# Nanobody variants against a LytTR family DNA-binding domain-containing protein

The target is a LytTR family transcriptional regulator DNA-binding domain-containing protein from *Emticicia*.

Target sequence: MEANLTIENTLVHVGGRKKLPTRNIINMDADENYTIITMNTGQKIIVATTLKKIEAKVTDFKNFVRVNKSTILNTDYARLHENTFVLPDKRVVEFSRRKWKKFQTTIAQQAS

Starting nanobody, numbered sequentially rather than by an antibody scheme: EVQLAESGGGLVEPGGSLRLSCAASGRISSILNAGWGRQAPGKQRELVATIGLFGGTDYVDSVKGRFTISRDNAKNTVYLQMNSLKPEDTAVYYCNANIVLGSGRAEDSWGQGTQVTVSS

In silico complex, binder last:
Amino acid sequence: MEANLTIENTLVHVGGRKKLPTRNIINMDADENYTIITMNTGQKIIVATTLKKIEAKVTDFKNFVRVNKSTILNTDYARLHENTFVLPDKRVVEFSRRKWKKFQTTIAQQAS
Amino acid sequence: EVQLAESGGGLVEPGGSLRLSCAASGRISSILNAGWGRQAPGKQRELVATIGLFGGTDYVDSVKGRFTISRDNAKNTVYLQMNSLKPEDTAVYYCNANIVLGSGRAEDSWGQGTQVTVSS
């Protein structure tokens, strides 16, 4: 039954009474006291919720990675190039040093 | 240097099945995202199936329910099981992978392609 969860649009509550399908989220960016959520349709959704609070809500979904203070991204849409992610719109997102080290540990565990 | 080697293509009648394989070789630490793209004559290459590091899959509507992508991380291999094949599935199929090298660098690679032809 757990494999069927990847077929459904599992919803995550992102604040402001909004629930979004996790598979359709490309990335989420901090903008002062707001978070800008970019969907795979190109739509941008702005919520009055901090990235830290959203991070806590997506922590159970392994495909989301907090890469730095400004950005959470969905690894299903991003390509790793050297130590940065490249998003579908060609934007380059750099890991903070601490987050890069954590991510390297994660991918080493998945390879074993 | 990483090489992606596709196999399993061929000629098949409509309704038939093929299983494509993509073996990654070289100094590879891990495969992150992988996928299969296809390019029919006169058309642009399109991704039809993707699989993430943590097993999340996605498919274009035209292949949903007929194609299944999977991966074997121990073998650095990605598979595409294609069932209920249709003439419109005729294309060169290319493996794509985002790979972390032994050096720790990541790169994005495409294979050379394998021909799939579905005709009566």

All structures are computed, and whether a mutation strengthens, weakens or maintains binding is likewise a prediction, not a measurement.

## Methionine in place of Asn98

The starting nanobody is the first template, the design kept until a variant surpasses it. Its CDR3 residue Asn98 lies against target Arg79 and Leu80 and hydrogen-bonds to the Leu80 backbone. Methionine here is expected to hurt severely. No reliable binding mode emerges, perhaps because methionine cannot replace the amide's hydrogen bond.

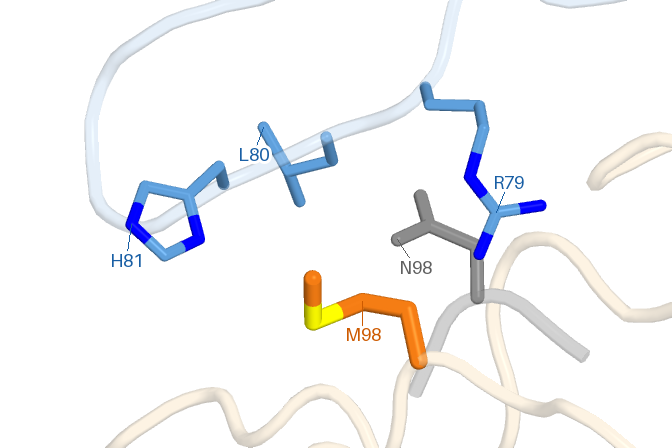
Methionine in place of Asn98 near target Arg79, Leu80 and His81, with the old side chain gray, the new one orange and target residues blue. Dashes in these pictures mark polar contacts in a single prediction; only those that persist from model to model count as bonds in the text.

## Phenylalanine in place of Leu53 and serine in place of Ala106

In CDR2, Leu53 rests on the target's helical Ile107 and Gln110. In CDR3, Ala106 touches target Leu80 and His81 and bonds backbone to backbone with Glu82. Together the mutations are expected to help, and this variant becomes the template.

Phe53 extends the helix contact to Ala111, while Ser106 retains only Leu80. The backbones of binder Phe53 and Phe54 now bond to target Asp76, although binder Asp58 loses its salt bridge to target Arg23. The larger ring may cover the helix better, but neither mutation can be credited separately.

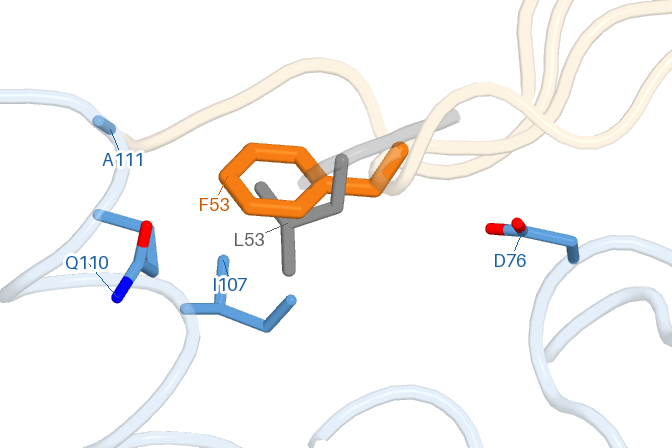
Phenylalanine in place of Leu53, with target Asp76, Ile107, Gln110 and Ala111.

## Leucine in place of Asn98

The template's Asn98 still contacts target Arg79 and bonds to the Leu80 backbone. Leucine is expected to hurt greatly, and the complex cannot be modelled with confidence. Since leucine is close to asparagine in size, the missing polar group is the likelier cause.

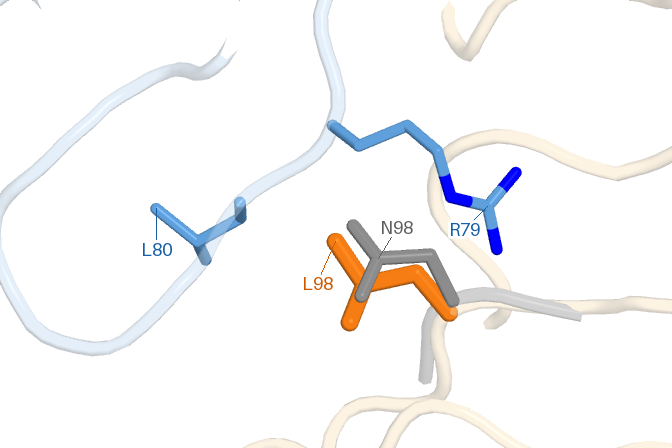
Leucine in place of Asn98, overlaid on the template's pose, with target Arg79 and Leu80.

## Valine in place of Gly52

Gly52, in the binder's CDR2, only grazes target Asp76. A large setback is expected from valine, which yields no dependable complex. A branched side chain may crowd the loop or alter its backbone where it approaches Asp76.

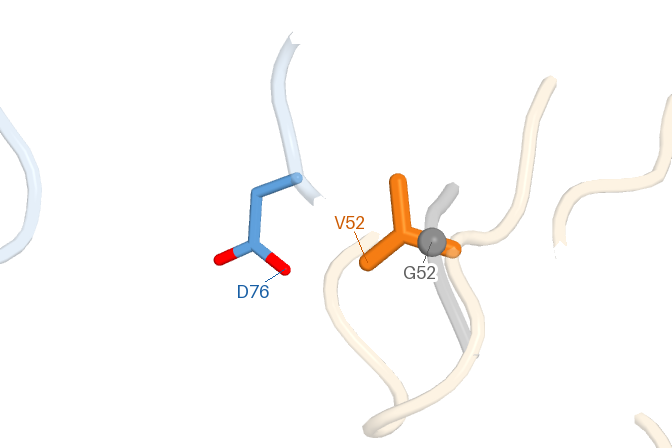
Valine in place of Gly52, with target Asp76.

## Tyrosine in place of Asn98

This variant sets an aromatic ring where the binder's amide meets target Arg79 and Leu80. It is expected to hurt badly, again leaving the binding mode uncertain. Tyrosine can form hydrogen bonds, but its hydroxyl probably reaches too far to stand in for the short amide.

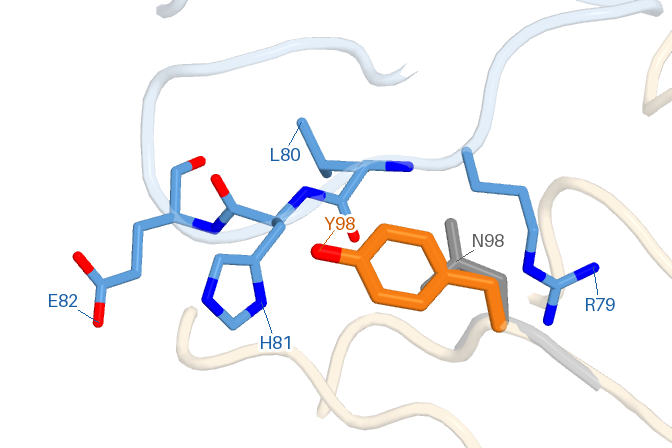
Tyrosine in place of Asn98, overlaid on the template's pose, with target Arg79, Leu80, His81 and Glu82.

## Aspartate in place of Phe54

The CDR2 residue Phe54 contacts target Lys62, Asn63, Asp76, Phe103 and Ile107, and its backbone bonds to Asp76. Aspartate is expected to hurt severely. No convincing pose is found, plausibly because a broad nonpolar surface gives way to a negative charge near Asp76.

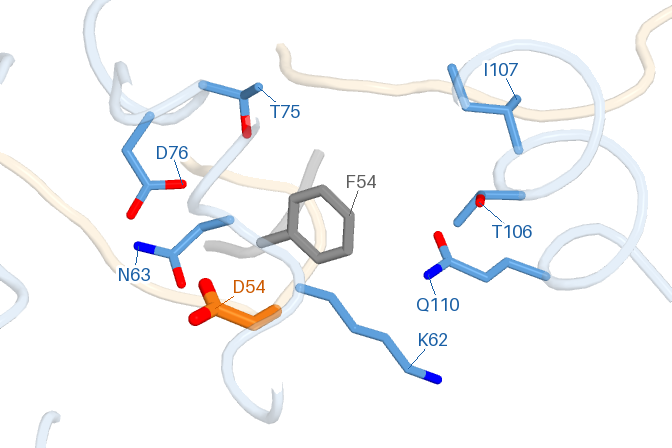
Aspartate in place of Phe54, with target residues including Lys62, Asn63, Asp76 and Ile107.

## Proline in place of Asn96

Asn96, in CDR3, hydrogen-bonds to target Arg79. With proline, predicted binding is expected to suffer greatly. Pro96 has no consistent target contact, the nanobody shifts, and binder Leu32 leaves target Phe103 and Ile107. Proline removes the polar side chain and may also distort the base of the loop.

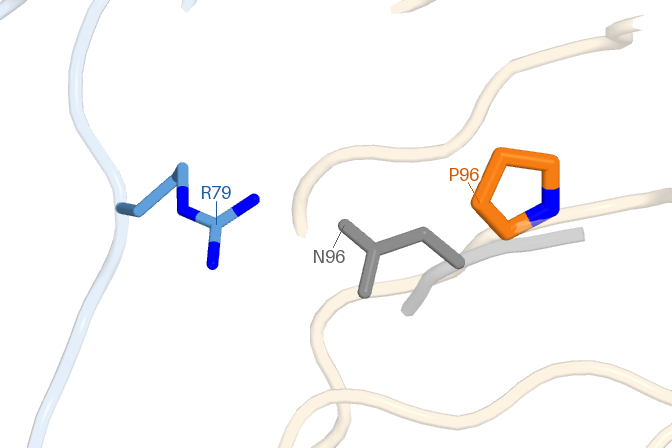
Proline in place of Asn96, with target Arg79.

## Histidine in place of Ser106

The binder's Ser106 sits against target Leu80. Histidine is expected to hurt markedly. It adds packing and a hydrogen bond to the backbone of target Glu82, but binder Phe53 loses target Ile107 and binder Phe54 stops packing on Asp76. Accommodating the ring may cost more across the interface than it gains locally.

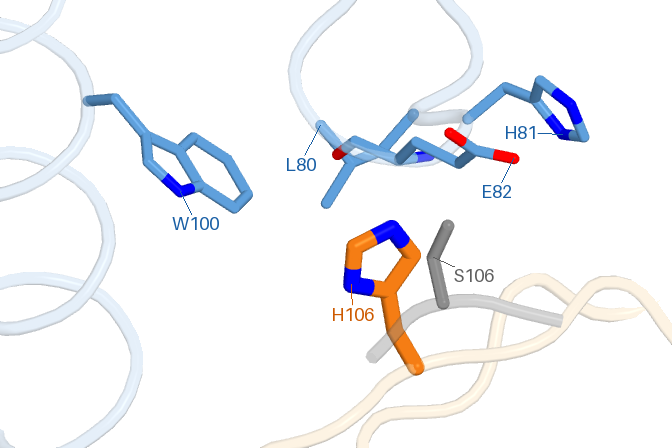
Histidine in place of Ser106, with target Leu80, His81, Glu82 and Trp100.

## Histidine in place of Phe54

Here a polar ring replaces the one that spans target Lys62, Asn63, Asp76, Phe103 and Ile107. The mutation is expected to hurt greatly. His54 bonds to the Lys62 backbone but packs only on Lys62 and Asn63, and binder Gly55 loses its bonds to target Arg23 and Asp76. The site seems to prefer a larger, nonpolar ring.

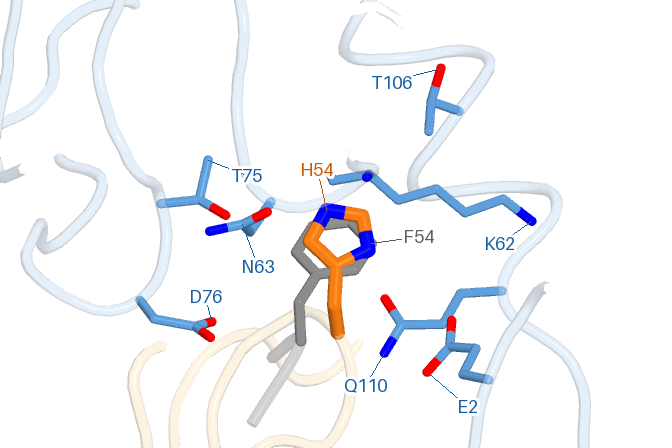
Histidine in place of Phe54, with target residues including Lys62, Asn63 and Asp76.

## Tyrosine in place of Gly56

In CDR2, the backbone of Gly56 bonds to target Asp76. Tyrosine is expected to hurt. It lies against target Arg23 and Asp76, but the backbone bonds from binder positions 53, 54 and 56 to Asp76 disappear. Glycine probably lets the loop curl closely around this carboxylate.

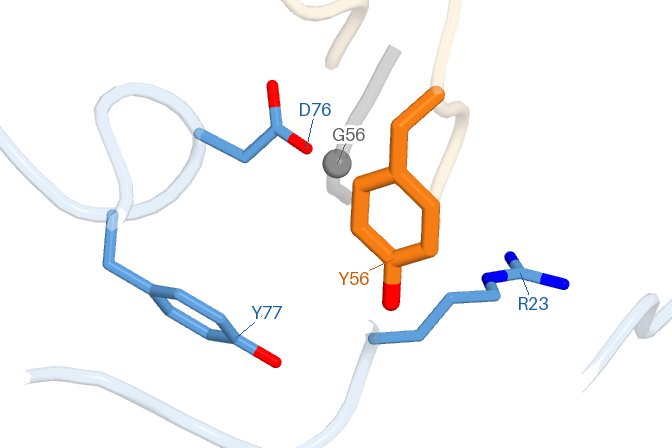
Tyrosine in place of Gly56, with target Arg23, Asp76 and Tyr77.

## Tyrosine in place of Asn33

Asn33, in CDR1, touches target Asp76 and bonds to the backbones of Thr75 and Ala78. The change to tyrosine is expected to hurt. Tyr33 spreads over target Asp76 through Arg79 without those bonds, while binder Phe54 loses packing on Asp76 and Ile107. The ring may be too bulky here.

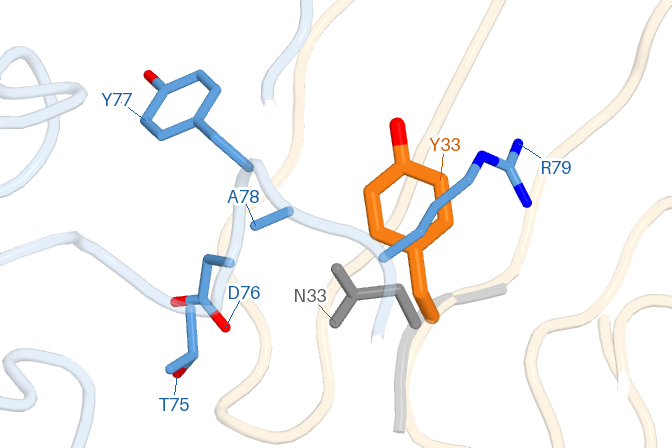
Tyrosine in place of Asn33, with target Thr75 through Arg79.

## Histidine in place of Phe53 and aspartate in place of Asn96

The binder's Phe53 covers target Ile107, Gln110 and Ala111 and bonds through its backbone to Asp76, while its Asn96 bonds to Arg79. This combination is expected to hurt. Asp96 forms a salt bridge with Arg79, but His53 leaves the helix and merely brushes Asp76. Lost packing may outweigh the new charge pair, though the effects cannot be separated.

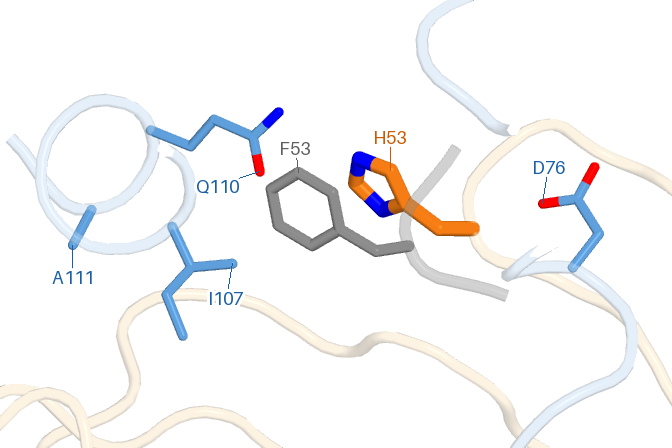
Histidine in place of Phe53, with target Asp76, Ile107, Gln110 and Ala111.

## Isoleucine in place of Asn33

This mutation puts a branched hydrocarbon where the binder's amide bonds to the backbones of target Thr75 and Ala78. It is expected to help, and the variant is the new template. The pose shifts, and Ile33 settles against target Tyr77 and Arg79. Binder Ser106 gains a bond to the target's Leu80 backbone, while binder Phe53 and Phe54 lose theirs to Asp76. A compact nonpolar group likely suits the tyrosine ring and the arginine's aliphatic stem.

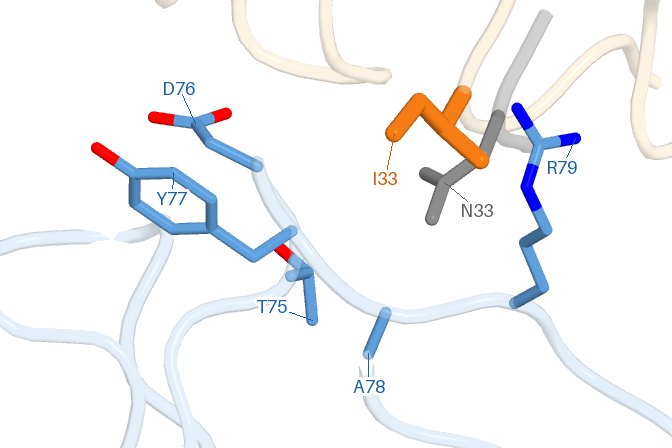
Isoleucine in place of Asn33, with target Thr75 through Arg79.

## Glycine in place of Ile33 and valine in place of Thr50

The template's Ile33 lies on target Tyr77 and Arg79, and its CDR2 residue Thr50 makes only glancing contact with Asp76. The pair is expected to hurt severely, with no trustworthy pose. Removing the isoleucine's packing is a plausible cause, but valine may also contribute.

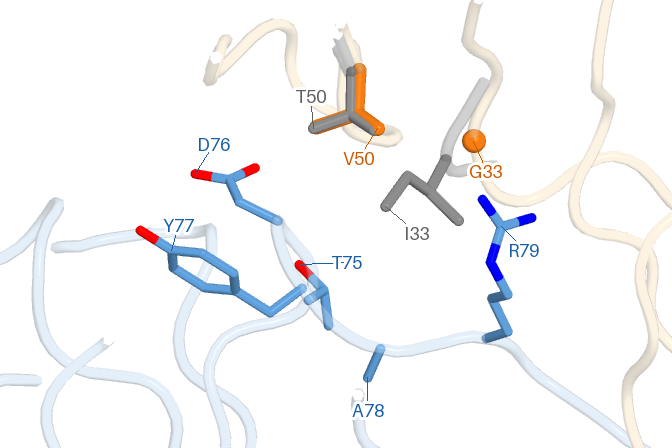
Glycine in place of Ile33 and valine in place of Thr50, overlaid on the template's pose, with target Thr75 through Arg79.

## Tyrosine in place of Leu101

Leu101, in the binder's CDR3, has no persistent contact with the target. Tyrosine is expected to help and is carried into the template. Tyr101 makes no lasting contact either, yet the pose shifts and the backbones of binder Phe53, Phe54 and Gly55 gain bonds to target Asp76. The effect appears indirect, and the contacts do not reveal how it arises.

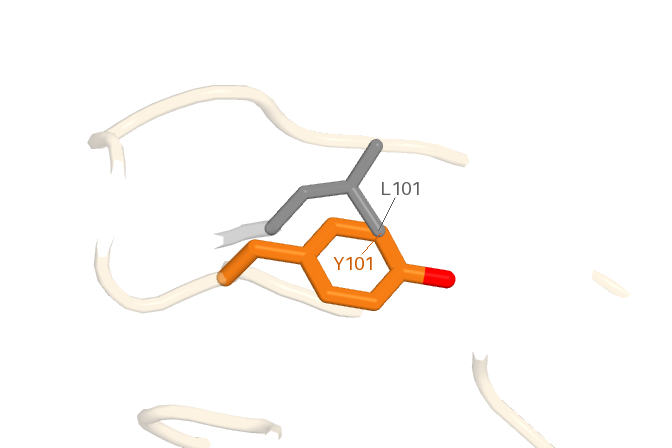
Tyrosine in place of Leu101, with no target residue close enough to be drawn.

## Leucine in place of Phe54

In the current template, Phe54 rests on target Lys62 and Asn63, with its backbone bonded to Asp76. Leucine is expected to hurt greatly. Leu54 keeps these contacts, although binder Phe53 loses target Gln110. So small a difference hardly explains the outcome, but the result suggests that nonpolar character alone is insufficient here.

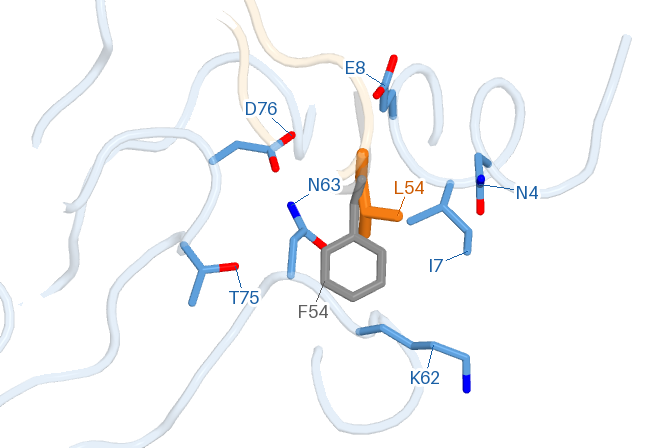
Leucine in place of Phe54, with target residues including Lys62, Asn63 and Asp76.

## Lysine in place of Ile33

A long, charged side chain replaces the binder's isoleucine against target Tyr77 and Arg79. The variant is expected to hurt substantially. Lys33 retains that packing and bonds to the backbones of Asp76 and Tyr77, but binder Phe53, Phe54 and Gly55 lose their bonds to Asp76. Its charge may be poorly placed beside Arg79, or its length may displace CDR2.

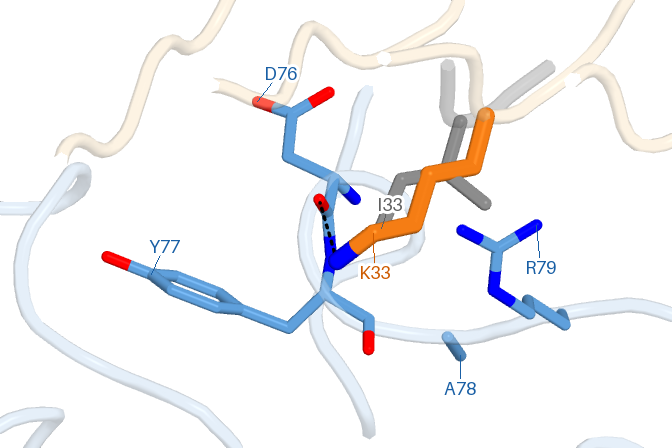
Lysine in place of Ile33, with target Asp76 through Arg79.

## The best design and what the predictions favor

The best design carries Ile33, Phe53, Tyr101 and Ser106. It is expected to bind far better than the starting nanobody, and its interface is modelled with confidence.

Final sequence: EVQLAESGGGLVEPGGSLRLSCAASGRISSILIAGWGRQAPGKQRELVATIGFFGGTDYVDSVKGRFTISRDNAKNTVYLQMNSLKPEDTAVYYCNANIVYGSGRSEDSWGQGTQVTVSS

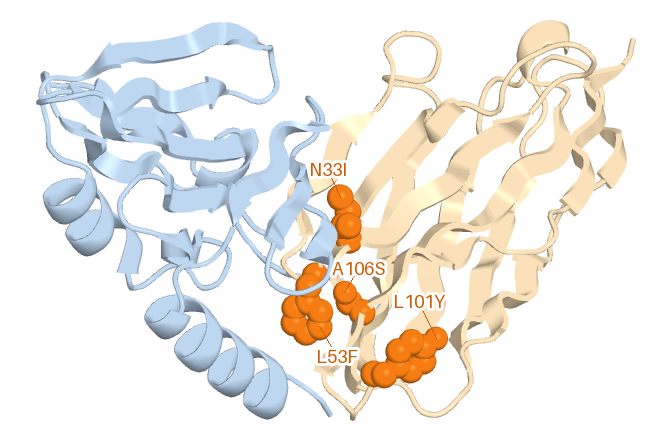
The final complex, with the target pale blue, the binder pale orange and side chains that differ from the start as orange spheres.

The predictions favor a binder that grips the target from Asp76 to Leu80. In CDR2, the backbone from Phe53 to Gly56 bonds to target Asp76, while Thr57 and Asp58 meet target Tyr77. Glycine is preferred at binder positions 52 and 56, and phenylalanine at 54, beside target Lys62 and Asn63. Phe53, against target Gln110, is also favored, though it was only changed alongside other mutations.

In CDR1, Leu32 covers target Leu80, and position 33 does best with a medium-sized nonpolar side chain against Tyr77 and Arg79. In CDR3, the favored arrangement is polar: Asn96 and Asp108 engage target Arg79, while Asn98 and the small Ser106 bond to the Leu80 backbone. Tyr101 appears to help without a steady contact.

The predictions disfavor nonpolar or aromatic replacements for binder Asn98, proline at 96, histidine at 106, tyrosine or lysine at 33, and aspartate, histidine or leucine at 54. They also discourage bulk at the CDR2 glycines 52 and 56. A new local contact is not enough when it comes at the expense of the rest of the interface.